Researcher: The surface in question is a largely helical face, with adjoining loops, of a heavy-metal-associated domain-containing protein from Prolixibacteraceae. An antibody Fv covers it.

The target is: MERVVLKTDLSCPHCIKKVEPILKSEKGVIDYSIDLNHPEKRITISSEEININNLIANIERVGYKAERV

The starting Fv is: VH: QVQLVQSGAEVKKPGASVKVSCKASGYTFTSYNINWVRQATGQGLEWMGWINPDSGRTGYAQKFQGRVTMTRNTSISTAYMELSSLRSEDTAVYYCARGQGFHSALALGYWGQGTTVTVSS VL: QSVLTQPPSVSAAPGQKVTISCSGSSSNLEYFGVSWYQQLPGTAPKLLIYDDDDRPSGIPDRFSGSKSGTSATLGITGLQTGDEADYYCGTFFYSGTVTWVFGGGTKLTVL

Predicted structure:
């Protein structure tokens, strides 16, 4: 099991609803948490065999930015 | 006021390429993806792909992989779509479009006027 | 083979109400918000509804949207002859890669 951290531009709880479908469906994502209280608006992901670049691209397609910490 | 102004109509022969421009104004160009959508006469809307103007990252519909290139010039707030190896079924109106708002980027809220590309021998 | 299915045409008299359906799969429409577009003859599409039921500024409230499960609906009340147009639903489609998809379109005739 591997842990990946993304910094994002998520700004509010409503924004979480826009990215959660991707996080729940992405192959290799076991579990995730989103911390809007962190200055970098982090997503922490527990994963197995994740394609992190594909996940980042999908998040960008729905209108948000993400970058691996 | 958000505005997307596209280049003029093109007439091309089969096998040629076309490059359509989309000049943006009224907002921060690098903050929103530009989508490209086409429509053949009497047909529905067909999504072709998008570009992130900040990074230059693209994503293309599978149908256009290998024939389409989307680029941008951030200094003049302009996006480009180039389609190569043209054939008659590529005759269509080509639109650029931007997302509705920062947190509503899921919808295509702003559209260019369209560029007619005619491919004929 | 559109992921989103719309009736090819609908019609109603001026002043009446019409609905236009958009059917998708359980994993697509439950995941992403639907948007609706009006295309008058010879013009670019215009956004009517986003995020299932929200209207952009300038869209009258006789245009409404709803979504339940895998089905979305555009409602138009008080029909006017100027409402004759093609109407499209659109949303993201996810199959490992996010893409955008439109329905096949619905021609509205006001008789």
């Amino acid at each position: 099991m591997e842990r990946v951290v993304l910094k994002t531009d998520l700004s509010c709880p409503h924004c979480i609803k826009k990215v959660e479908p991707i996080l729940k469906s992405e192959k290799g994502v076991i579990d995730y948490s989103i911390d809007l209280n962190h200055p970098e608006k982090r997503i922490t992901i527990s994963s197995e065999e994740i394609n992190i670049n594909n996940l980042i691209a999908n998040i960008e397609r729905v209108g948000y930015k993400a970058e691996r910490v | 006021q958000v505005q997307l102004v596209q280049s003029g109509a093109e007439v091309k022969k089969p096998g040629a390429s076309v490059k359509v421009s989309c000049k943006a104004s009224g907002y921060t160009f690098t903050s929103y993806n530009i989508n490209w959508v086409r429509q053949a006469t009497g047909q529905g809307l067909e999504w072709m792909g998008w570009i992130n103007p900040d990074s230059g990252r693209t994503g293309y519909a599978q149908k256009f992989q290998g024939r389409v290139t989307m680029t941008r010039n951030t200094s003049i707030s302009t996006a480009y779509m180039e389609l190569s190896s043209l054939r008659s079924e590529d005759t269509a109106v080509y639109y650029c479009a931007r997302g509705q708002g920062f947190h509503s980027a899921l919808a295509l809220g702003y559209w260019g006027q369209g560029t007619t590309v005619t491919v004929s021998s | 083979q559109s992921v989103l299915t719309q009736p090819p045409s609908v019609s109603a008299a001026p002043g009446q109400k019409v609905t236009i359906s958009c059917s998708g799969s359980s994993s697509n429409l439950e995941y992403f918000g639907v948007s609706w577009y009006q295309q008058l003859p010879g013009t670019a599409p215009k956004l009517l509804i986003y995020d299932d039921d929200d209207r952009p500024s300038g869209i009258p409230d006789r245009f409404s949207g709803s979504k339940s499960g895998t089905s979305a609906t555009l409602g138009i009340t008080g029909l006017q002859t100027g409402d004759e147009a093609d109407y499209y639903c659109g949303t993201f489609f996810y199959s490992g890669t996010v893409t955008w998809v439109f329905g096949g379109g619905t021609k509205l005739t006001v008789l």

Modeller: Every structure and binding outcome here comes from computational prediction, not measurement. Numbering is sequential along each chain, and binder residues are marked VH or VL.

Researcher: In CDR-H2, VH Trp50 rests against target Arg61, and VH Arg57 forms a salt bridge with target Glu60. What about VH Trp50 to Phe with VH Arg57 to Tyr?

Modeller: That scores below the starting design, our incumbent, and gives no reliable pose. The smaller ring or the lost charge pair could be responsible.

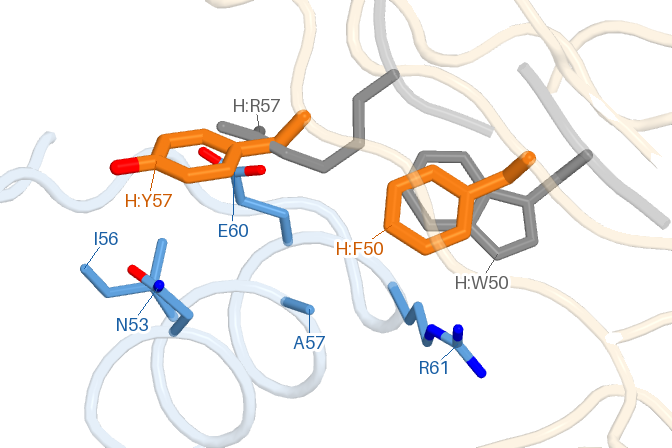
VH Trp50 to Phe and VH Arg57 to Tyr, with old side chains gray, new ones orange, and target residues, including Glu60 and Arg61, blue. The close-ups each come from a single predicted structure, whose polar contacts are dashed; only those that persist from model to model count as bonds in the text.

Researcher: And VH His103 to Trp with VL Val98 to Lys? The CDR-H3 histidine hydrogen-bonds to target Ser11. The CDR-L3 valine contacts target Ile22, Asn58 and Arg61, its backbone hydrogen-bonding to the latter two.

Modeller: Together they are predicted to impair binding severely, leaving the placement uncertain. Added bulk or a partly buried charge might explain it, but neither is isolated.

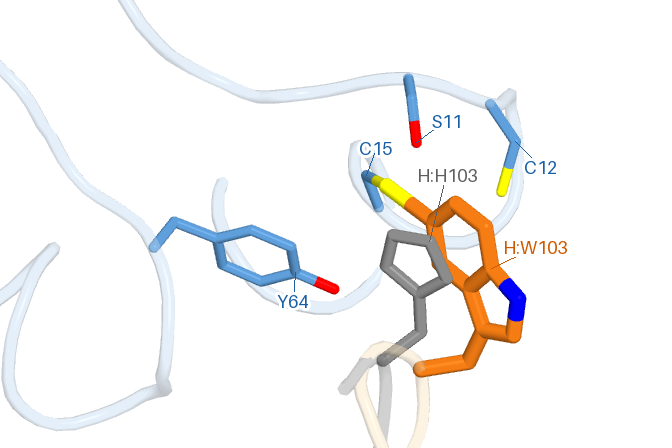
VH His103 to Trp near target Ser11, Cys12, Cys15 and Tyr64.

Researcher: What does VL Val98 to Ser do alone, in that same niche?

Modeller: The design is predicted to bind more weakly, with no dependable pose. Small, polar serine probably cannot replace valine's hydrophobic packing.

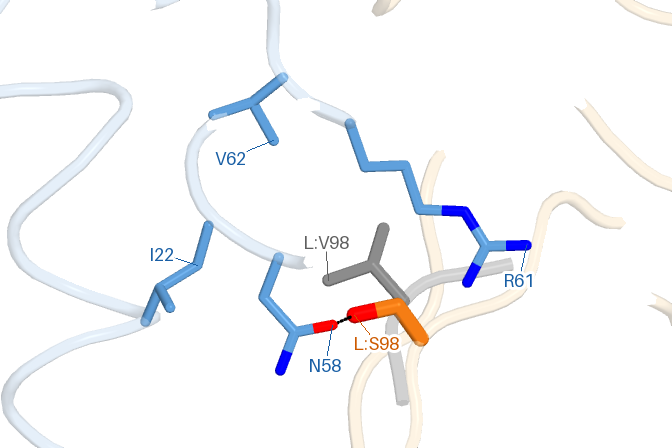
VL Val98 to Ser among target Ile22, Asn58, Arg61 and Val62.

Researcher: Suppose VL Val98 to Ser comes with VL Thr97 to Arg. The threonine only grazes target Asn54, Asn58 and Arg61.

Modeller: This also scores below the incumbent. Its contacts are uncertain, but arginine apparently does not compensate for losing valine.

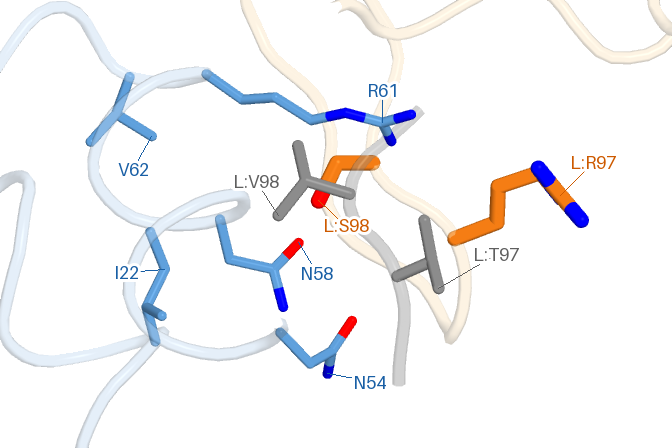
VL Thr97 to Arg and VL Val98 to Ser near target Ile22, Asn54, Asn58 and Arg61.

Researcher: The backbone of VL Gly96 hydrogen-bonds to target Asn54 and Asn58. How does VL Gly96 to Gln fare?

Modeller: It is predicted to impair binding, and no clear arrangement emerges. Glycine may allow a loop shape that those bonds need.

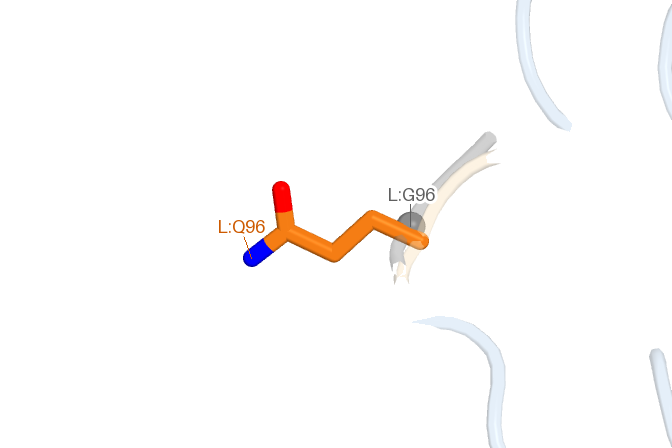
VL Gly96 to Gln, with no target residue near enough to draw.

Researcher: What about VL Val98 to Pro, where both side chain and backbone meet the target?

Modeller: It scores below the incumbent, without a trustworthy pose. Proline is nonpolar, but it restricts the backbone and lacks an amide hydrogen, so hydrophobicity alone seems insufficient.

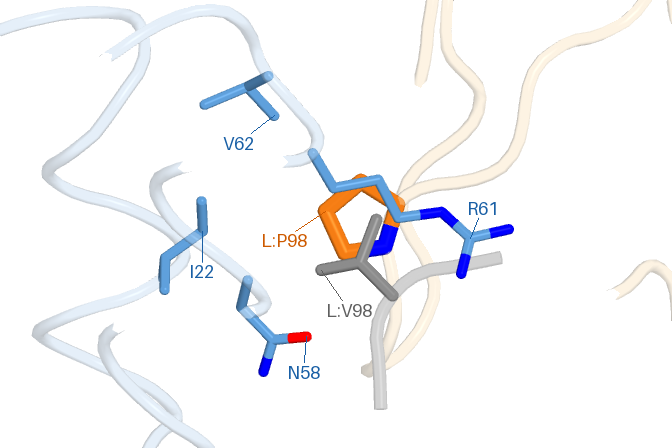
VL Val98 to Pro beside target Ile22, Asn58, Arg61 and Val62.

Researcher: In CDR-L1, VL Phe32 lies against target Pro21 and Ile22. What follows from VL Phe32 to Glu?

Modeller: Binding is predicted to be far weaker, and the docking is unresolved. A carboxylate probably pays heavily for shedding water against this nonpolar patch.

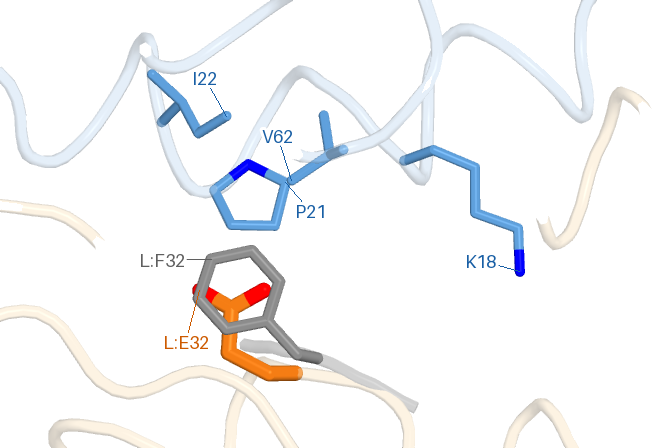
VL Phe32 to Glu, overlaid on the earlier design's pose, with target Lys18, Pro21, Ile22 and Val62.

Researcher: And VH Asp54 to Gln? This CDR-H2 aspartate forms a salt bridge with target Lys65.

Modeller: It scores about level with the incumbent, which stays. Glutamine only brushes the lysine, suggesting that the bridge contributes little.

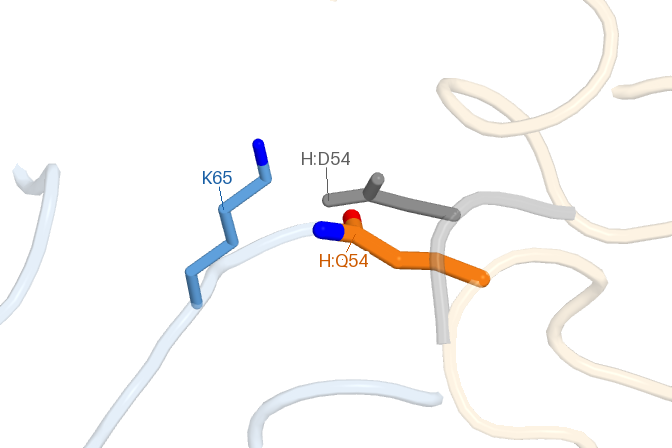
VH Asp54 to Gln beside target Lys65.

Researcher: How about VL Phe32 to Thr, replacing the ring on target Pro21 and Ile22?

Modeller: The design is predicted to bind more weakly. Its pose is uncertain, but threonine is probably too small and polar to cover the patch.

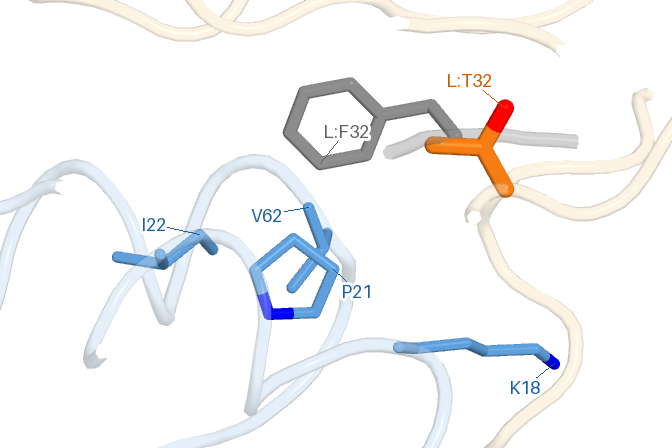
VL Phe32 to Thr near target Lys18, Pro21, Ile22 and Val62.

Researcher: In CDR-L3, VL Tyr94 contacts target Ser25 and hydrogen-bonds to target Glu26. What about VL Tyr94 to Arg, plus VL Thr97 to Ile at that lightly touching position?

Modeller: The pair scores below the incumbent and cannot be placed reliably. Losing tyrosine's contacts may matter, though either substitution could be responsible.

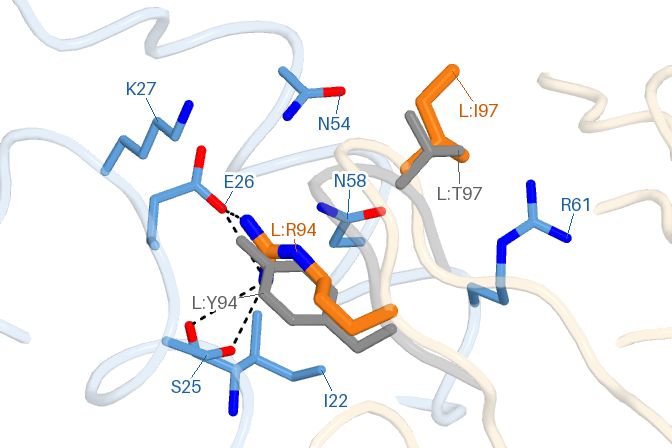
VL Tyr94 to Arg and VL Thr97 to Ile near target Ser25, Glu26, Asn54 and Asn58.

Researcher: In CDR-H3, VH Phe102 skims target Asp9 and Gly63. What does VH Phe102 to Ile do?

Modeller: Predicted binding is essentially unchanged, so the incumbent remains. Isoleucine still skims target Gly63, and VH His103 gains a hydrogen bond to target Asp9 without evident benefit. The ring seems dispensable.

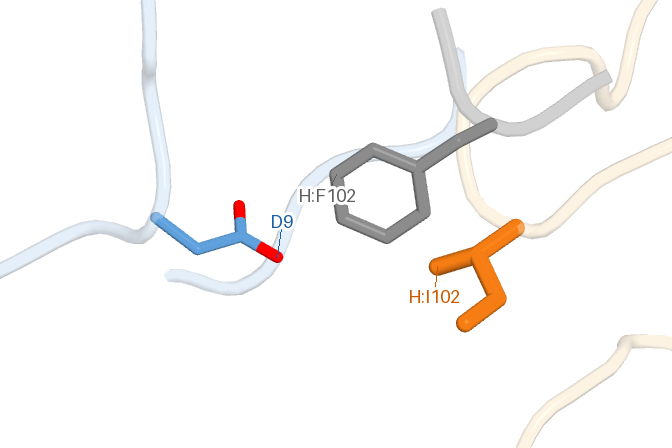
VH Phe102 to Ile beside target Asp9.

Researcher: And VL Phe32 to His, putting a different ring at target Pro21 and Ile22?

Modeller: It scores far below the incumbent, with no settled pose. Taken with glutamate and threonine, this suggests that the patch needs a large nonpolar partner, beyond just a ring.

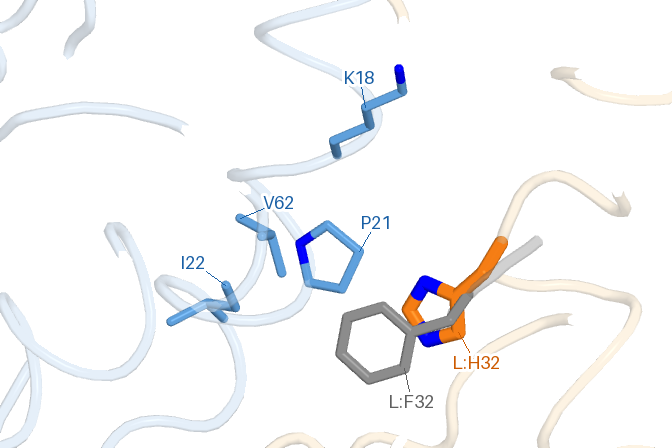
VL Phe32 to His near target Lys18, Pro21, Ile22 and Val62.

Researcher: Neighbouring VL Gly33 makes no consistent target contact. What about VL Gly33 to Asp?

Modeller: That is predicted to improve binding, and the design becomes the incumbent. Aspartate only just reaches target Lys18, but opposite charges may attract without close packing.

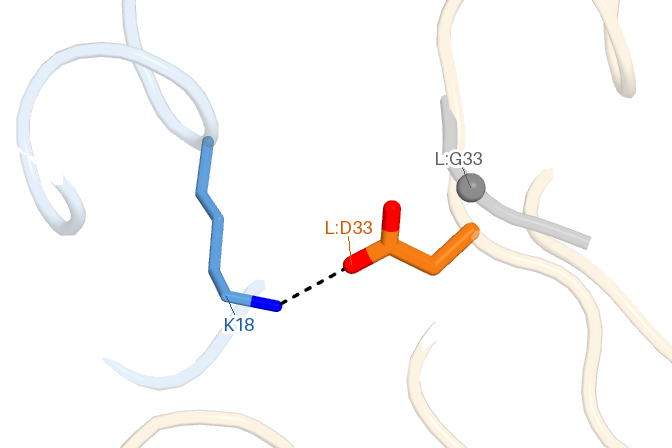
VL Gly33 to Asp beside target Lys18.

Researcher: From there, what does VL Asp33 to Met do in place of that glancing contact?

Modeller: It is predicted to impair binding, so aspartate stays. Methionine lies against target His14, Lys17 and Lys18, but on this basic patch the extra packing seems worth less than a negative charge.

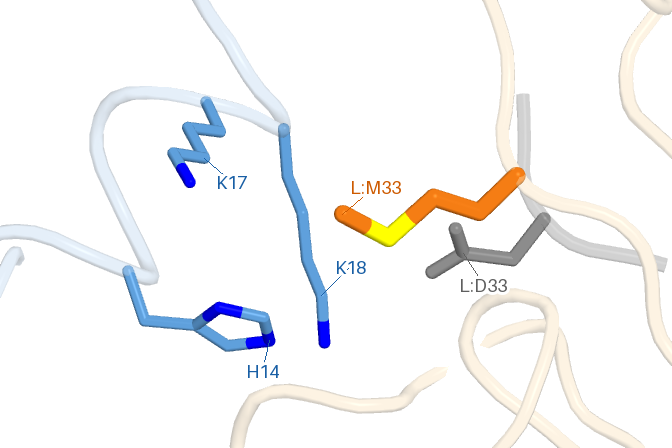
VL Asp33 to Met with target His14, Lys17 and Lys18.

Researcher: Consider VH Leu106 to Asp with VL Tyr94 to Leu. In the incumbent, the CDR-H3 leucine grazes target Val62, while the tyrosine contacts target Ile22 and Ser25 and hydrogen-bonds to target Glu26.

Modeller: This design scores above the incumbent, and both substitutions carry forward. VL Leu94 sits against target Pro21 and Ser25, while VH Asp106 has no persistent contact. Nonpolar packing or longer-range attraction could help, but their shares cannot be separated.

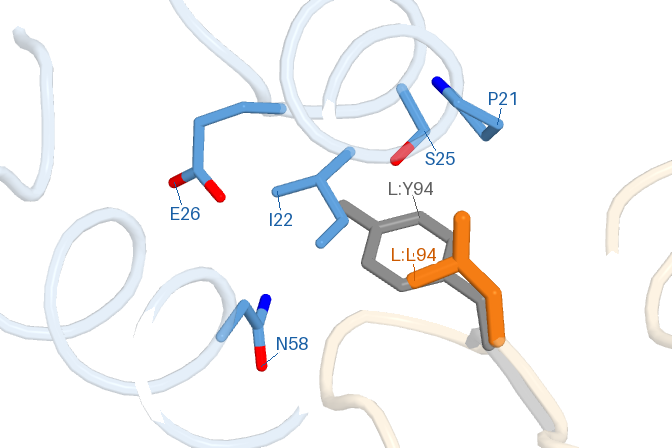
VL Tyr94 to Leu near target Pro21, Ile22, Ser25 and Glu26.

Researcher: VH Phe102 now has no stable target contact. How does VH Phe102 to Pro fare?

Modeller: It scores about the same and is not kept. Proline finds no steady partner either, and VL Leu94 loses its packing against target Ser25. This CDR-H3 position again looks tolerant.

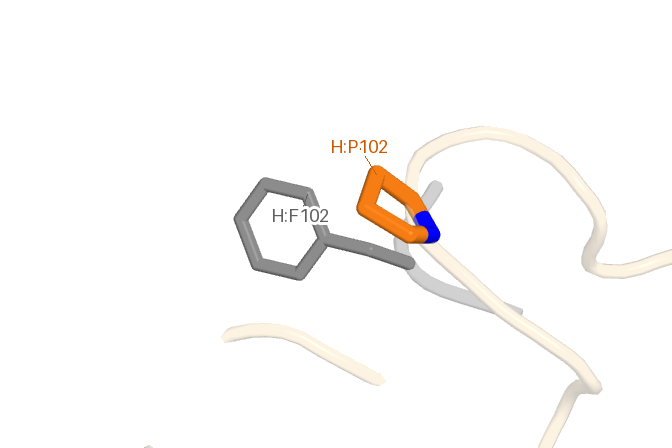
VH Phe102 to Pro, with no target residue near enough to draw.

Researcher: In CDR-L1, VL Tyr31 leans on target Pro21. What about VL Tyr31 to Leu?

Modeller: The design is predicted to bind more tightly and becomes the incumbent. Leucine keeps the proline contact, while VL Leu94 loses its packing against target Ser25. These changes do not readily explain the gain.

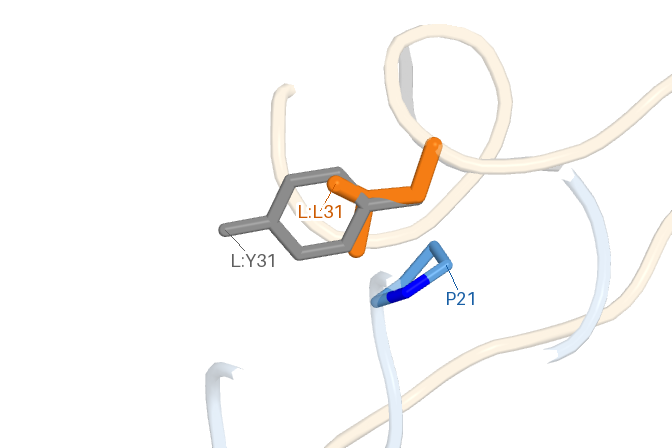
VL Tyr31 to Leu beside target Pro21.

Researcher: Which design ranks highest overall?

Modeller: The one combining VH Leu106 to Asp, VL Tyr31 to Leu, VL Gly33 to Asp and VL Tyr94 to Leu: VH: QVQLVQSGAEVKKPGASVKVSCKASGYTFTSYNINWVRQATGQGLEWMGWINPDSGRTGYAQKFQGRVTMTRNTSISTAYMELSSLRSEDTAVYYCARGQGFHSADALGYWGQGTTVTVSS VL: QSVLTQPPSVSAAPGQKVTISCSGSSSNLELFDVSWYQQLPGTAPKLLIYDDDDRPSGIPDRFSGSKSGTSATLGITGLQTGDEADYYCGTFFLSGTVTWVFGGGTKLTVL

It scores far above the start, with a confidently modelled interface. In this model, VH Asp106 joins VL Asp51 in forming salt bridges with target Lys18, and VL Asp33 hydrogen-bonds to target His14.

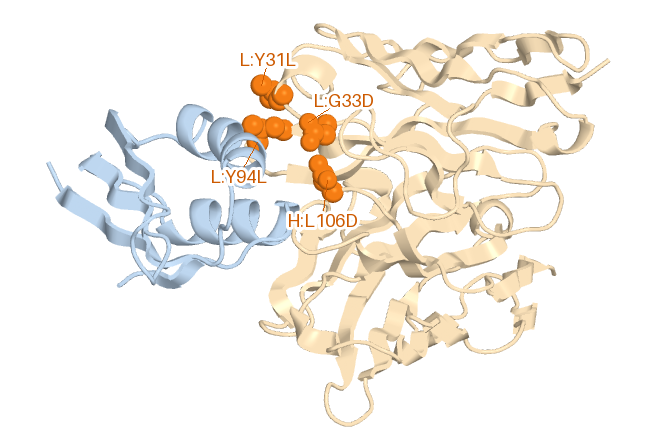
The whole final complex, with the target pale blue, the binder pale orange, and side chains that differ from the start as orange spheres.

Researcher: What does this target want from a binder?

Modeller: The predictions favor nonpolar side chains around target Pro21, namely VL Leu31, VL Phe32 and VL Leu94, and acidic ones near target His14 and Lys18, namely VL Asp33 and VH Asp106. VL Leu94 and VH Asp106 are supported only as a pair.

They also favor keeping VL Gly96 and VL Val98 for backbone bonds and compact packing around target Asn58. VH Trp50 and VH Arg57, assessed only together, supply a large ring at target Arg61 and a positive charge at target Glu60. VH Asp54 and VH Phe102 appear more tolerant.

They argue against polar or charged replacements for VL Phe32, serine or proline for VL Val98, glutamine for VL Gly96, and trading the charge of VL Asp33 for hydrophobic bulk.